A nanobody against a bacterial glyoxalase-like domain-containing protein

Target sequence: MRFELDHLFVCTAPGAPEAEKLVEFGLHEGPPNRHPGQGTANRRFAFANAMIELLWVSDAHEAQSERARRTLLWERWSGREAEASPFGICLRPADSSSTEPPFPAWQYRPTYLPDPLLMYIGDAGIEEPMWVYLDFMRRSQS

Starting nanobody sequence: QVQLQESGGGLVQPGGSLRLSCAASGTDLSIDFVGWYRQAPGKERELVASIFDFDSVYYAESVEGRFTISRDNVKNTLYLQMNSLKPEDTAMYYCRDYETKSWGQGTQVTVSS

Folding the sequences together gives this model.
Amino acid sequence: MRFELDHLFVCTAPGAPEAEKLVEFGLHEGPPNRHPGQGTANRRFAFANAMIELLWVSDAHEAQSERARRTLLWERWSGREAEASPFGICLRPADSSSTEPPFPAWQYRPTYLPDPLLMYIGDAGIEEPMWVYLDFMRRSQS
Amino acid sequence: QVQLQESGGGLVQPGGSLRLSCAASGTDLSIDFVGWYRQAPGKERELVASIFDFDSVYYAESVEGRFTISRDNVKNTLYLQMNSLKPEDTAMYYCRDYETKSWGQGTQVTVSS
């Protein structure tokens, strides 16, 4: 079973002012995204086969909602300069045979993903990076 | 106002190919999660393929290896290349923008000998 990096995220201040430094460094900013129902938003920087997501809580009420709360994204973002790791590591299968996450996980169904798709979220606490496995993701090179 | 317009359906023989298009206005397909669904007579609408950031894609098992999803960000158009078509691929095909929850009107694909 092989896995590869789909993207990393880093918790930032609202609006990701840190993105300006990445642009100055010479990285190319892609389109931003929003996560309705999860209360987060991002600014994104694309590479050939991976992405860096600069992520913040845009709606604290949604981020603390019943659906989103177990992700601990509210706690992670809120504690990002203290006890929480501000990082997330999102993996995808490297080949078409992958079906299970490479870590103990629970199934998360955010409202912004279509049924039957879901994310696997690692059980680690907020002092570690948030681990995510996207078993449905493939590279588009067919 | 978001509008999605599918085209490219038709009648084709088994083993044939079709390329579906979904032209969008009122939204930017380059930044949204987007995909194709299909609904055969008497069945539920099912997800066929999705495209996400950075050419990451999803395919339903029934179409993997035969269908290819892509988009042209300049034309704001989503595509579905369908090869090696089978009679069970007969359905109305819809594109969808997941973030706006918008649907197109659909384009009929019929695979028949």

The site combines a stretch of the target's β-sheet, bearing Arg44, Ala46 and Met51, with loops around Pro31, Tyr112 to Leu117, and Phe136 to Ser140. The nanobody meets it largely through CDR2, with contributions from CDR1, CDR3 and the framework. Each chain is numbered sequentially, with no antibody numbering scheme, and all mutations are in the binder. Every structure and binding outcome here comes from prediction, and none has been measured. The starting nanobody is the first working design.

The combination of p.Phe33Leu in CDR1 and p.Phe52Ser in CDR2 is predicted to be unfavorable for binding. Binder Phe33 rests against target Tyr112, and binder Phe52 against target Phe136 and Met137. The variant cannot be placed reliably, so its contacts are unknown, but removing both rings plausibly costs nonpolar surface. The working design is unchanged.

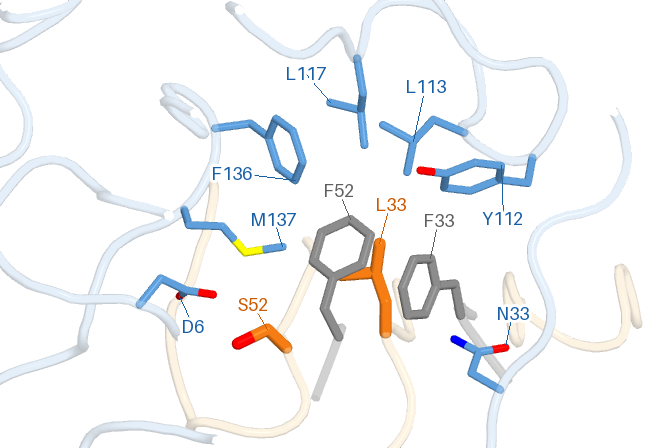
The p.Phe52Ser and p.Phe33Leu mutations near target Tyr112, Phe136 and Met137, with old side chains gray, new ones orange and target residues blue. Dashes in these pictures mark polar contacts in a single prediction; the description keeps to bonds found in a majority of the models.

The thing to know about p.Tyr58Arg in CDR2 with p.Tyr98Trp in CDR3 is that the pair is predicted to weaken the interaction. Binder Tyr58 lies against target Leu117 and Phe136, and binder Tyr98 against target Pro114. Again no dependable complex emerges. Arginine may suit its greasy surroundings poorly, or tryptophan may be too bulky. Neither is kept.

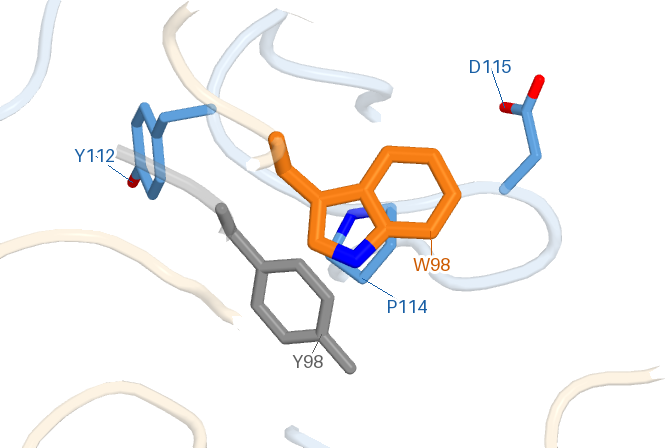
The p.Tyr98Trp mutation beside target Tyr112, Pro114 and Asp115.

The variant with p.Phe54Tyr and p.Val57His, both in CDR2, is expected to lose affinity. Binder Phe54 covers target Arg44, Ala46 and Met51, while binder Val57 touches target Ser140 and pairs its backbone with that of Arg138. The new binding geometry is too uncertain to show which change matters, and both are dropped.

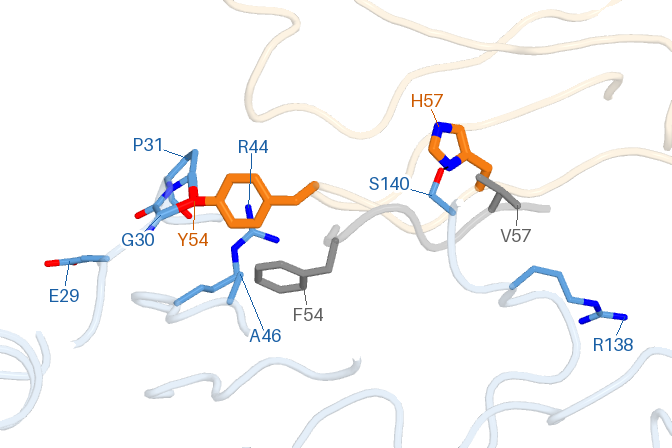
The p.Phe54Tyr and p.Val57His mutations, with target Pro31, Arg44, Ala46, Arg138 and Ser140.

One would expect a design with p.Ile31Ser in CDR1 and p.Asp55Val in CDR2 to bind more tightly than the working design. Binder residue 31 gives up its contact with target Pro31 and only grazes Asn33. Binder Asp55 had a backbone hydrogen bond to target Ser140; valine bonds to that residue main chain to main chain and also nestles against target Asn49 and Ala50. This added packing may outweigh a cost nearby, where binder Asp53 loses its salt bridge to target Arg44 and ends up near the like charge of Asp6. Both mutations enter the working design.

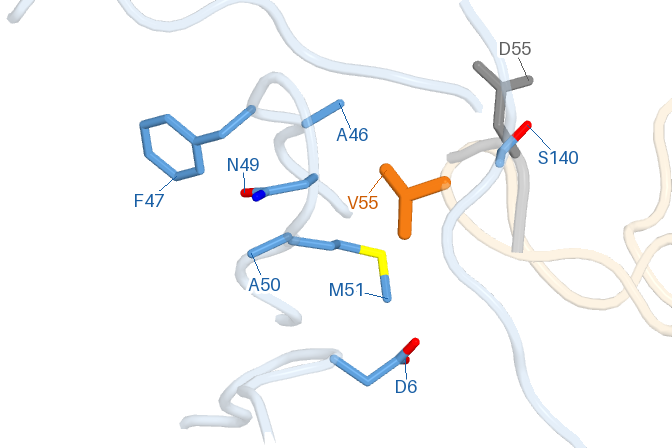
The p.Asp55Val mutation among target Asn49, Ala50, Met51 and Ser140.

Together, p.Ser30Ala in CDR1 and p.Glu99Asn in CDR3 are predicted to be favorable for binding. Binder Ser30 had no persistent partner, whereas alanine sets its methyl group against target Pro31. Binder Glu99 only brushed target Arg34 and Pro36, whereas asparagine hydrogen-bonds to target Asn33. Binder Ser31 also gains a hydrogen bond to the backbone of target Pro32. The pair appears to seat the nanobody better along this edge of the site, and is carried forward.

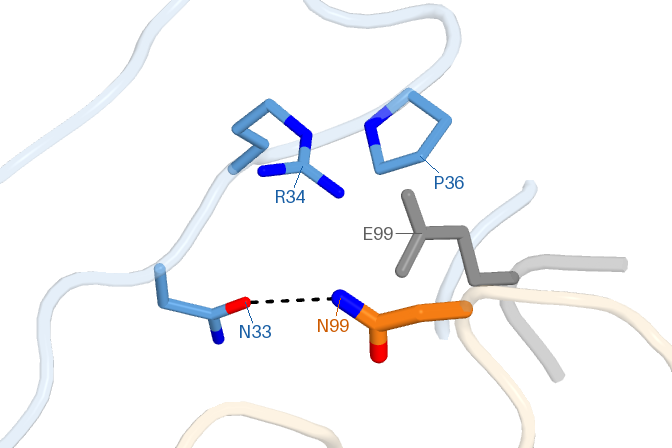
The p.Glu99Asn mutation beside target Asn33, Arg34 and Pro36.

The thing to know about p.Phe54Tyr with p.Tyr58Gly is that they greatly weaken the modelled interaction. Binder Tyr54 adds hydrogen bonds to the backbone of target Gly30 and Ala46 but loses Met51. Glycine leaves target Leu117 and scarcely reaches Phe136, both previously covered by binder Tyr58. The bond from binder Ser31 to target Pro32 also goes, as does the contact of binder Phe33 with target His35. The new hydrogen bonds apparently cannot repay these losses, and the working design stands.

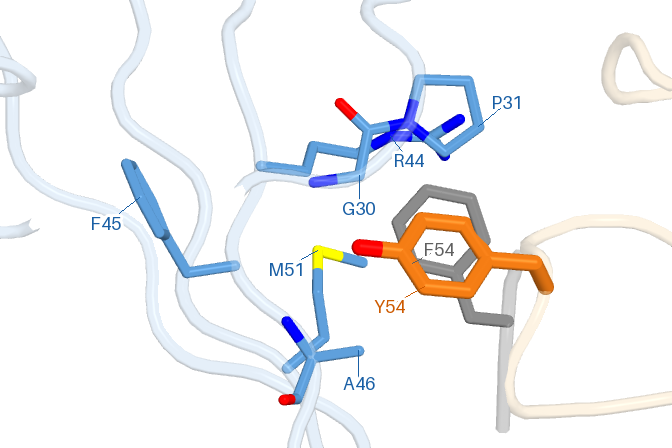
The p.Phe54Tyr mutation with target Gly30, Pro31, Arg44, Ala46 and Met51.

The variant with p.Ala30Val and p.Val55Trp is predicted to lose affinity. Binder Val30 meets target Pro31 just as alanine did. Binder Trp55 keeps the backbone pairing with target Ser140 and shifts from Asn49 and Ala50 to Ala50 and Met51, while binder Ser56 loses a hydrogen bond to target Arg92. These modest changes do not clearly explain the decline. Neither mutation is retained.

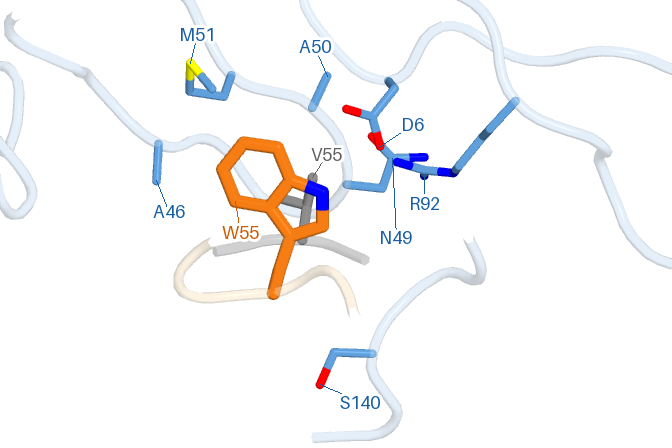
The p.Val55Trp mutation with target Asn49, Ala50, Met51, Arg92 and Ser140.

One would expect a design with p.Ala30Phe and p.Phe52Trp to bind far more weakly than the working design. Binder Phe52 is by now surrounded by target Leu113, Pro114, Leu117, Phe136 and Met137, and binder Ala30 sits against target Pro31. The prediction finds no trustworthy fit for the variant. Either enlargement could crowd an already occupied space, and both are discarded.

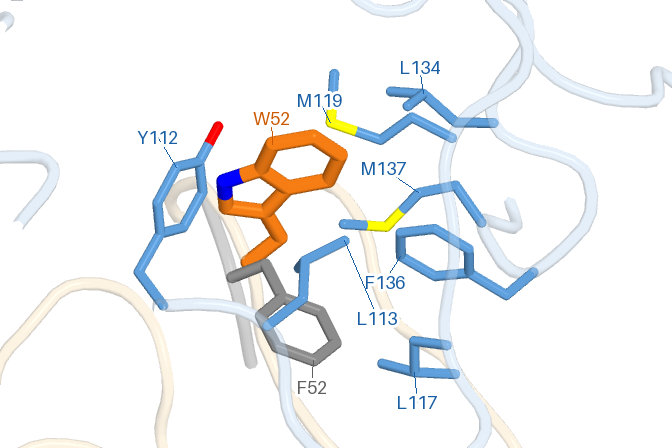
The p.Phe52Trp mutation amid target Leu113, Leu117, Phe136 and Met137.

The pairing of p.Ala30Leu with p.Tyr58Met is predicted to be strongly unfavorable for binding, and it too yields no reliable complex. Leucine puts more bulk where binder Ala30 meets target Pro31. Methionine is nonpolar but lacks the flat, rigid face that binder Tyr58 offers target Leu117 and Phe136. Either could be responsible, and the working design stays as it is.

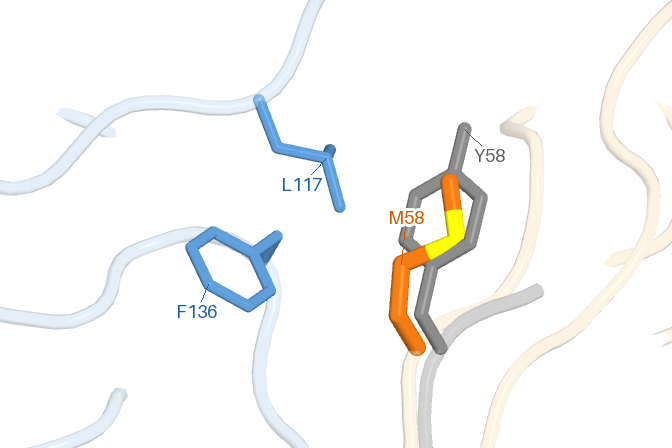
The p.Tyr58Met mutation beside target Leu117 and Phe136.

The thing to know about p.Phe54Glu with p.Val55Ile is that they are predicted to strengthen the interaction. Binder Phe54 spread over target Gly30, Pro31, Arg44, Ala46 and Met51, of which glutamate retains only Ala46. Binder Ile55 preserves valine's contacts. Binder Phe52 gains a backbone hydrogen bond to target Arg44 and binder Val57 settles against target Ser140, though other contacts lapse, including that of binder Asp53 with target Met51. The contacts do not readily account for the gain, but the ring at position 54 appears dispensable. Both mutations join the working design.

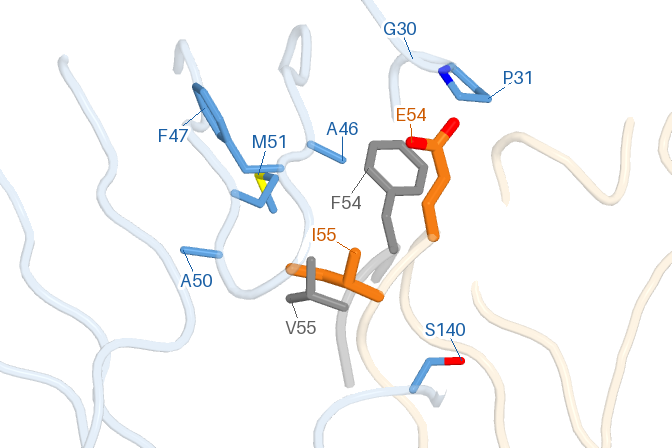
The p.Val55Ile and p.Phe54Glu mutations with target Pro31, Ala46, Ala50, Met51 and Ser140.

The variant with p.Asp32Asn in CDR1, p.Asp53Asn in CDR2 and p.Tyr98Glu in CDR3 is expected to gain affinity. Binder residue 32 still only skims target Asn33, and residue 98 still lies against target Pro114. The clearest change is at binder position 53, where a carboxylate near target Asp6 becomes a neutral amide touching Met51. Relief of charge repulsion is a plausible cause, although it is not isolated, and binder Phe52 loses its bond to target Arg44. All three are carried forward.

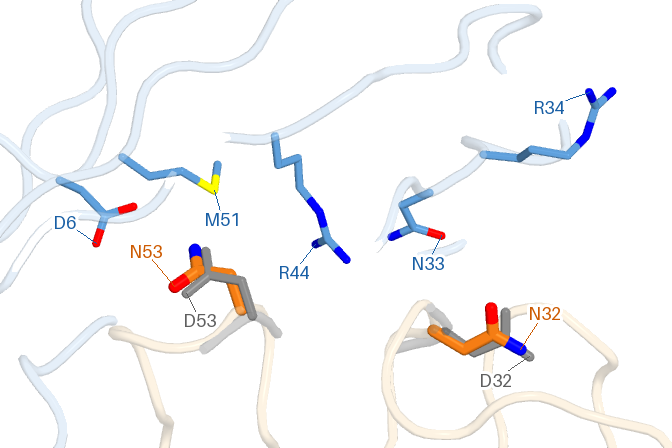
The p.Asp53Asn and p.Asp32Asn mutations with target Asp6, Asn33, Arg44 and Met51.

One would expect a design with p.Ser31Leu and p.Phe33Leu to bind much more weakly than the working design. Binder Ser31 hydrogen-bonds to the backbone of target Pro32 and, through its own backbone, to Asn33 and Arg44; leucine merely leans on Pro31. Binder Phe33 spans target Asn33, His35 and Tyr112, whereas leucine touches Pro114 instead. Binder Asn99 also loses its bonds to target Asn33 and Arg34. The polar network on this side seems to unravel, and both mutations are set aside.

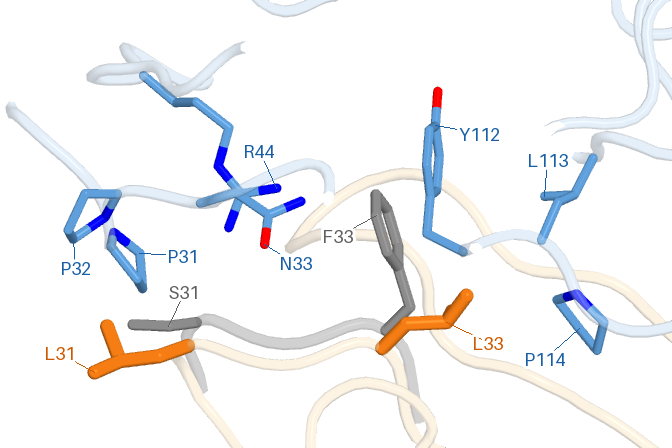
The p.Ser31Leu and p.Phe33Leu mutations with target Pro31, Pro32, Asn33, Tyr112 and Pro114.

The combination of p.Asn32Thr and p.Asn99Ile is predicted to be favorable for binding. Binder Thr32 turns a glancing contact with target Asn33 into a backbone hydrogen bond. Binder Ile99 trades hydrogen bonds to target Asn33 and Arg34 for packing against Arg34 and Pro36, whose methylene groups can suit an aliphatic partner. Binder Ala30 gains a backbone bond to target Arg44 as binder Ser31 gives up those to Asn33 and Arg44. Both mutations pass into the working design.

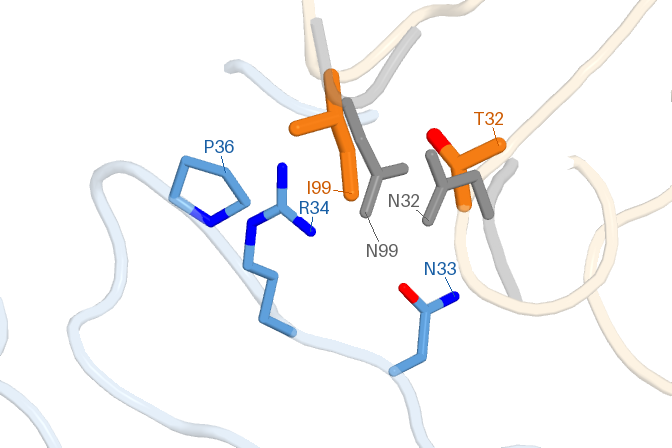
The p.Asn99Ile and p.Asn32Thr mutations beside target Asn33, Arg34 and Pro36.

The thing to know about p.Phe33Ile with p.Ile55Val is that they weaken the predicted interaction. Binder Ile33 keeps target Tyr112 but no longer reaches Asn33 or His35, and binder Thr32 loses its bond to target Asn33. Binder Ile55 had come to lie against target Ala50 and Met51; valine returns to Asn49 and Ala50, with less hydrogen bonding to Ser140. The shorter reach of either side chain may be to blame. Neither is kept.

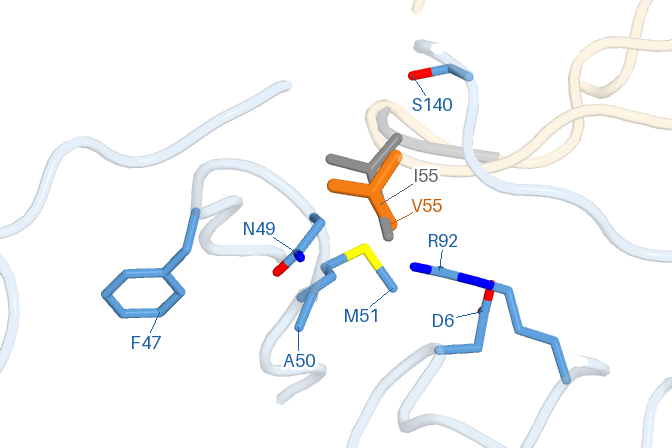
The p.Ile55Val mutation with target Asn49, Ala50, Met51 and Ser140.

The variant with p.Ser56Gln and p.Val57Glu, both in CDR2, is predicted to lose a great deal of affinity. Binder Gln56 keeps serine's hydrogen bond to target Asp6 and its contact with Met137, and engages Asp6 further. Binder Glu57 keeps the backbone pairing with target Arg138 and adds a hydrogen bond to Ser140. Elsewhere, binder Thr32 parts from target Asn33 and binder Asn53 from target Met51. The local gains do not explain so large a decline, though longer polar side chains may be costly to bury. The working design is retained.

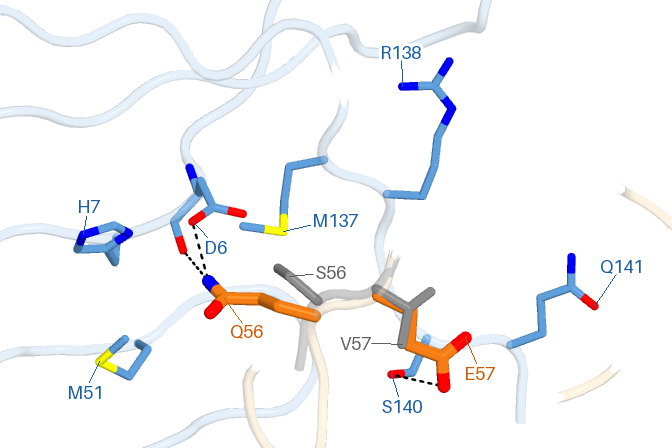
The p.Ser56Gln and p.Val57Glu mutations with target Asp6, Met137, Arg138 and Ser140.

One would expect a design with p.Ser56Pro and p.Tyr58Met to bind far more weakly than the working design. No credible placement is found for it. Proline lacks the hydroxyl that binder Ser56 can offer target Asp6 and could distort the backbone beside binder Val57, while methionine again removes the ring covering target Leu117 and Phe136. Both are left out.

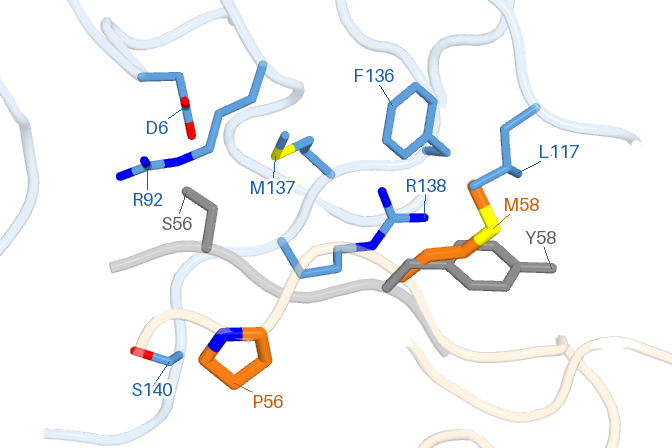
The p.Ser56Pro and p.Tyr58Met variant laid onto the earlier design's pose, with target Asp6, Leu117, Phe136 and Met137.

The best design overall carries p.Ser30Ala, p.Ile31Ser, p.Asp32Thr, p.Asp53Asn, p.Phe54Glu, p.Asp55Ile, p.Tyr98Glu and p.Glu99Ile relative to the start. It is predicted to bind far better than the starting nanobody, with a confidently modelled interface.

Final nanobody sequence: QVQLQESGGGLVQPGGSLRLSCAASGTDLASTFVGWYRQAPGKERELVASIFNEISVYYAESVEGRFTISRDNVKNTLYLQMNSLKPEDTAMYYCRDEITKSWGQGTQVTVSS

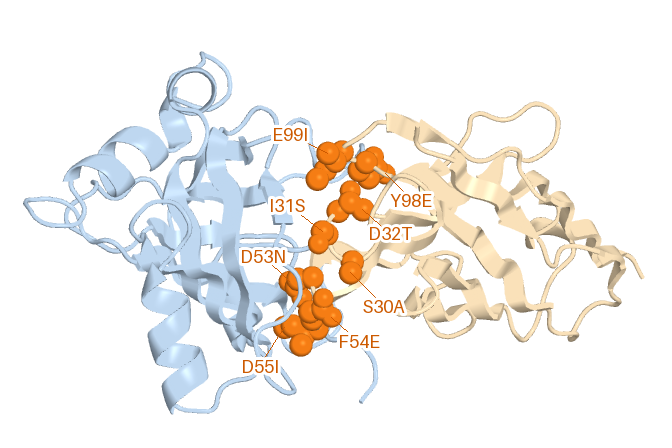
The final complex, with the target pale blue, the binder pale orange and side chains that differ from the start as orange spheres.

Because mutations always come in groups, the preferences of single positions are inferences. The predictions favor a nonpolar core in which binder Phe52 and Tyr58, assisted by framework Leu47, cover the target surface around Pro114, Leu117 and Phe136, while binder Phe33 spans target Asn33, His35 and Tyr112. Every design that replaces one of these rings fares worse. In CDR2 they also favor a neutral residue at 53, near target Asp6, and a branched aliphatic one at 55, against target Ala50 and Met51. Serine at 56 bonds to target Asp6, and the backbones of binder Ile55 and Val57 pair with target Ser140 and Arg138.

At the edges, the predictions favor small residues at binder positions 30 to 32, which allow hydrogen bonds to target Pro32, Asn33 and Arg44, and isoleucine at 99 against target Arg34 and Pro36. Binder positions 54 and 98 accept glutamate in place of a ring. In the final model, binder Glu64 also forms a salt bridge with target Arg138, and binder Lys101 bonds to the backbone of target Thr111, though neither position is varied. The predictions discourage extra bulk at binder positions 30 and 31, tryptophan at 52 or 55, proline at 56, long polar side chains at 56 and 57, and giving up the core's aromatic packing for additional hydrogen bonds.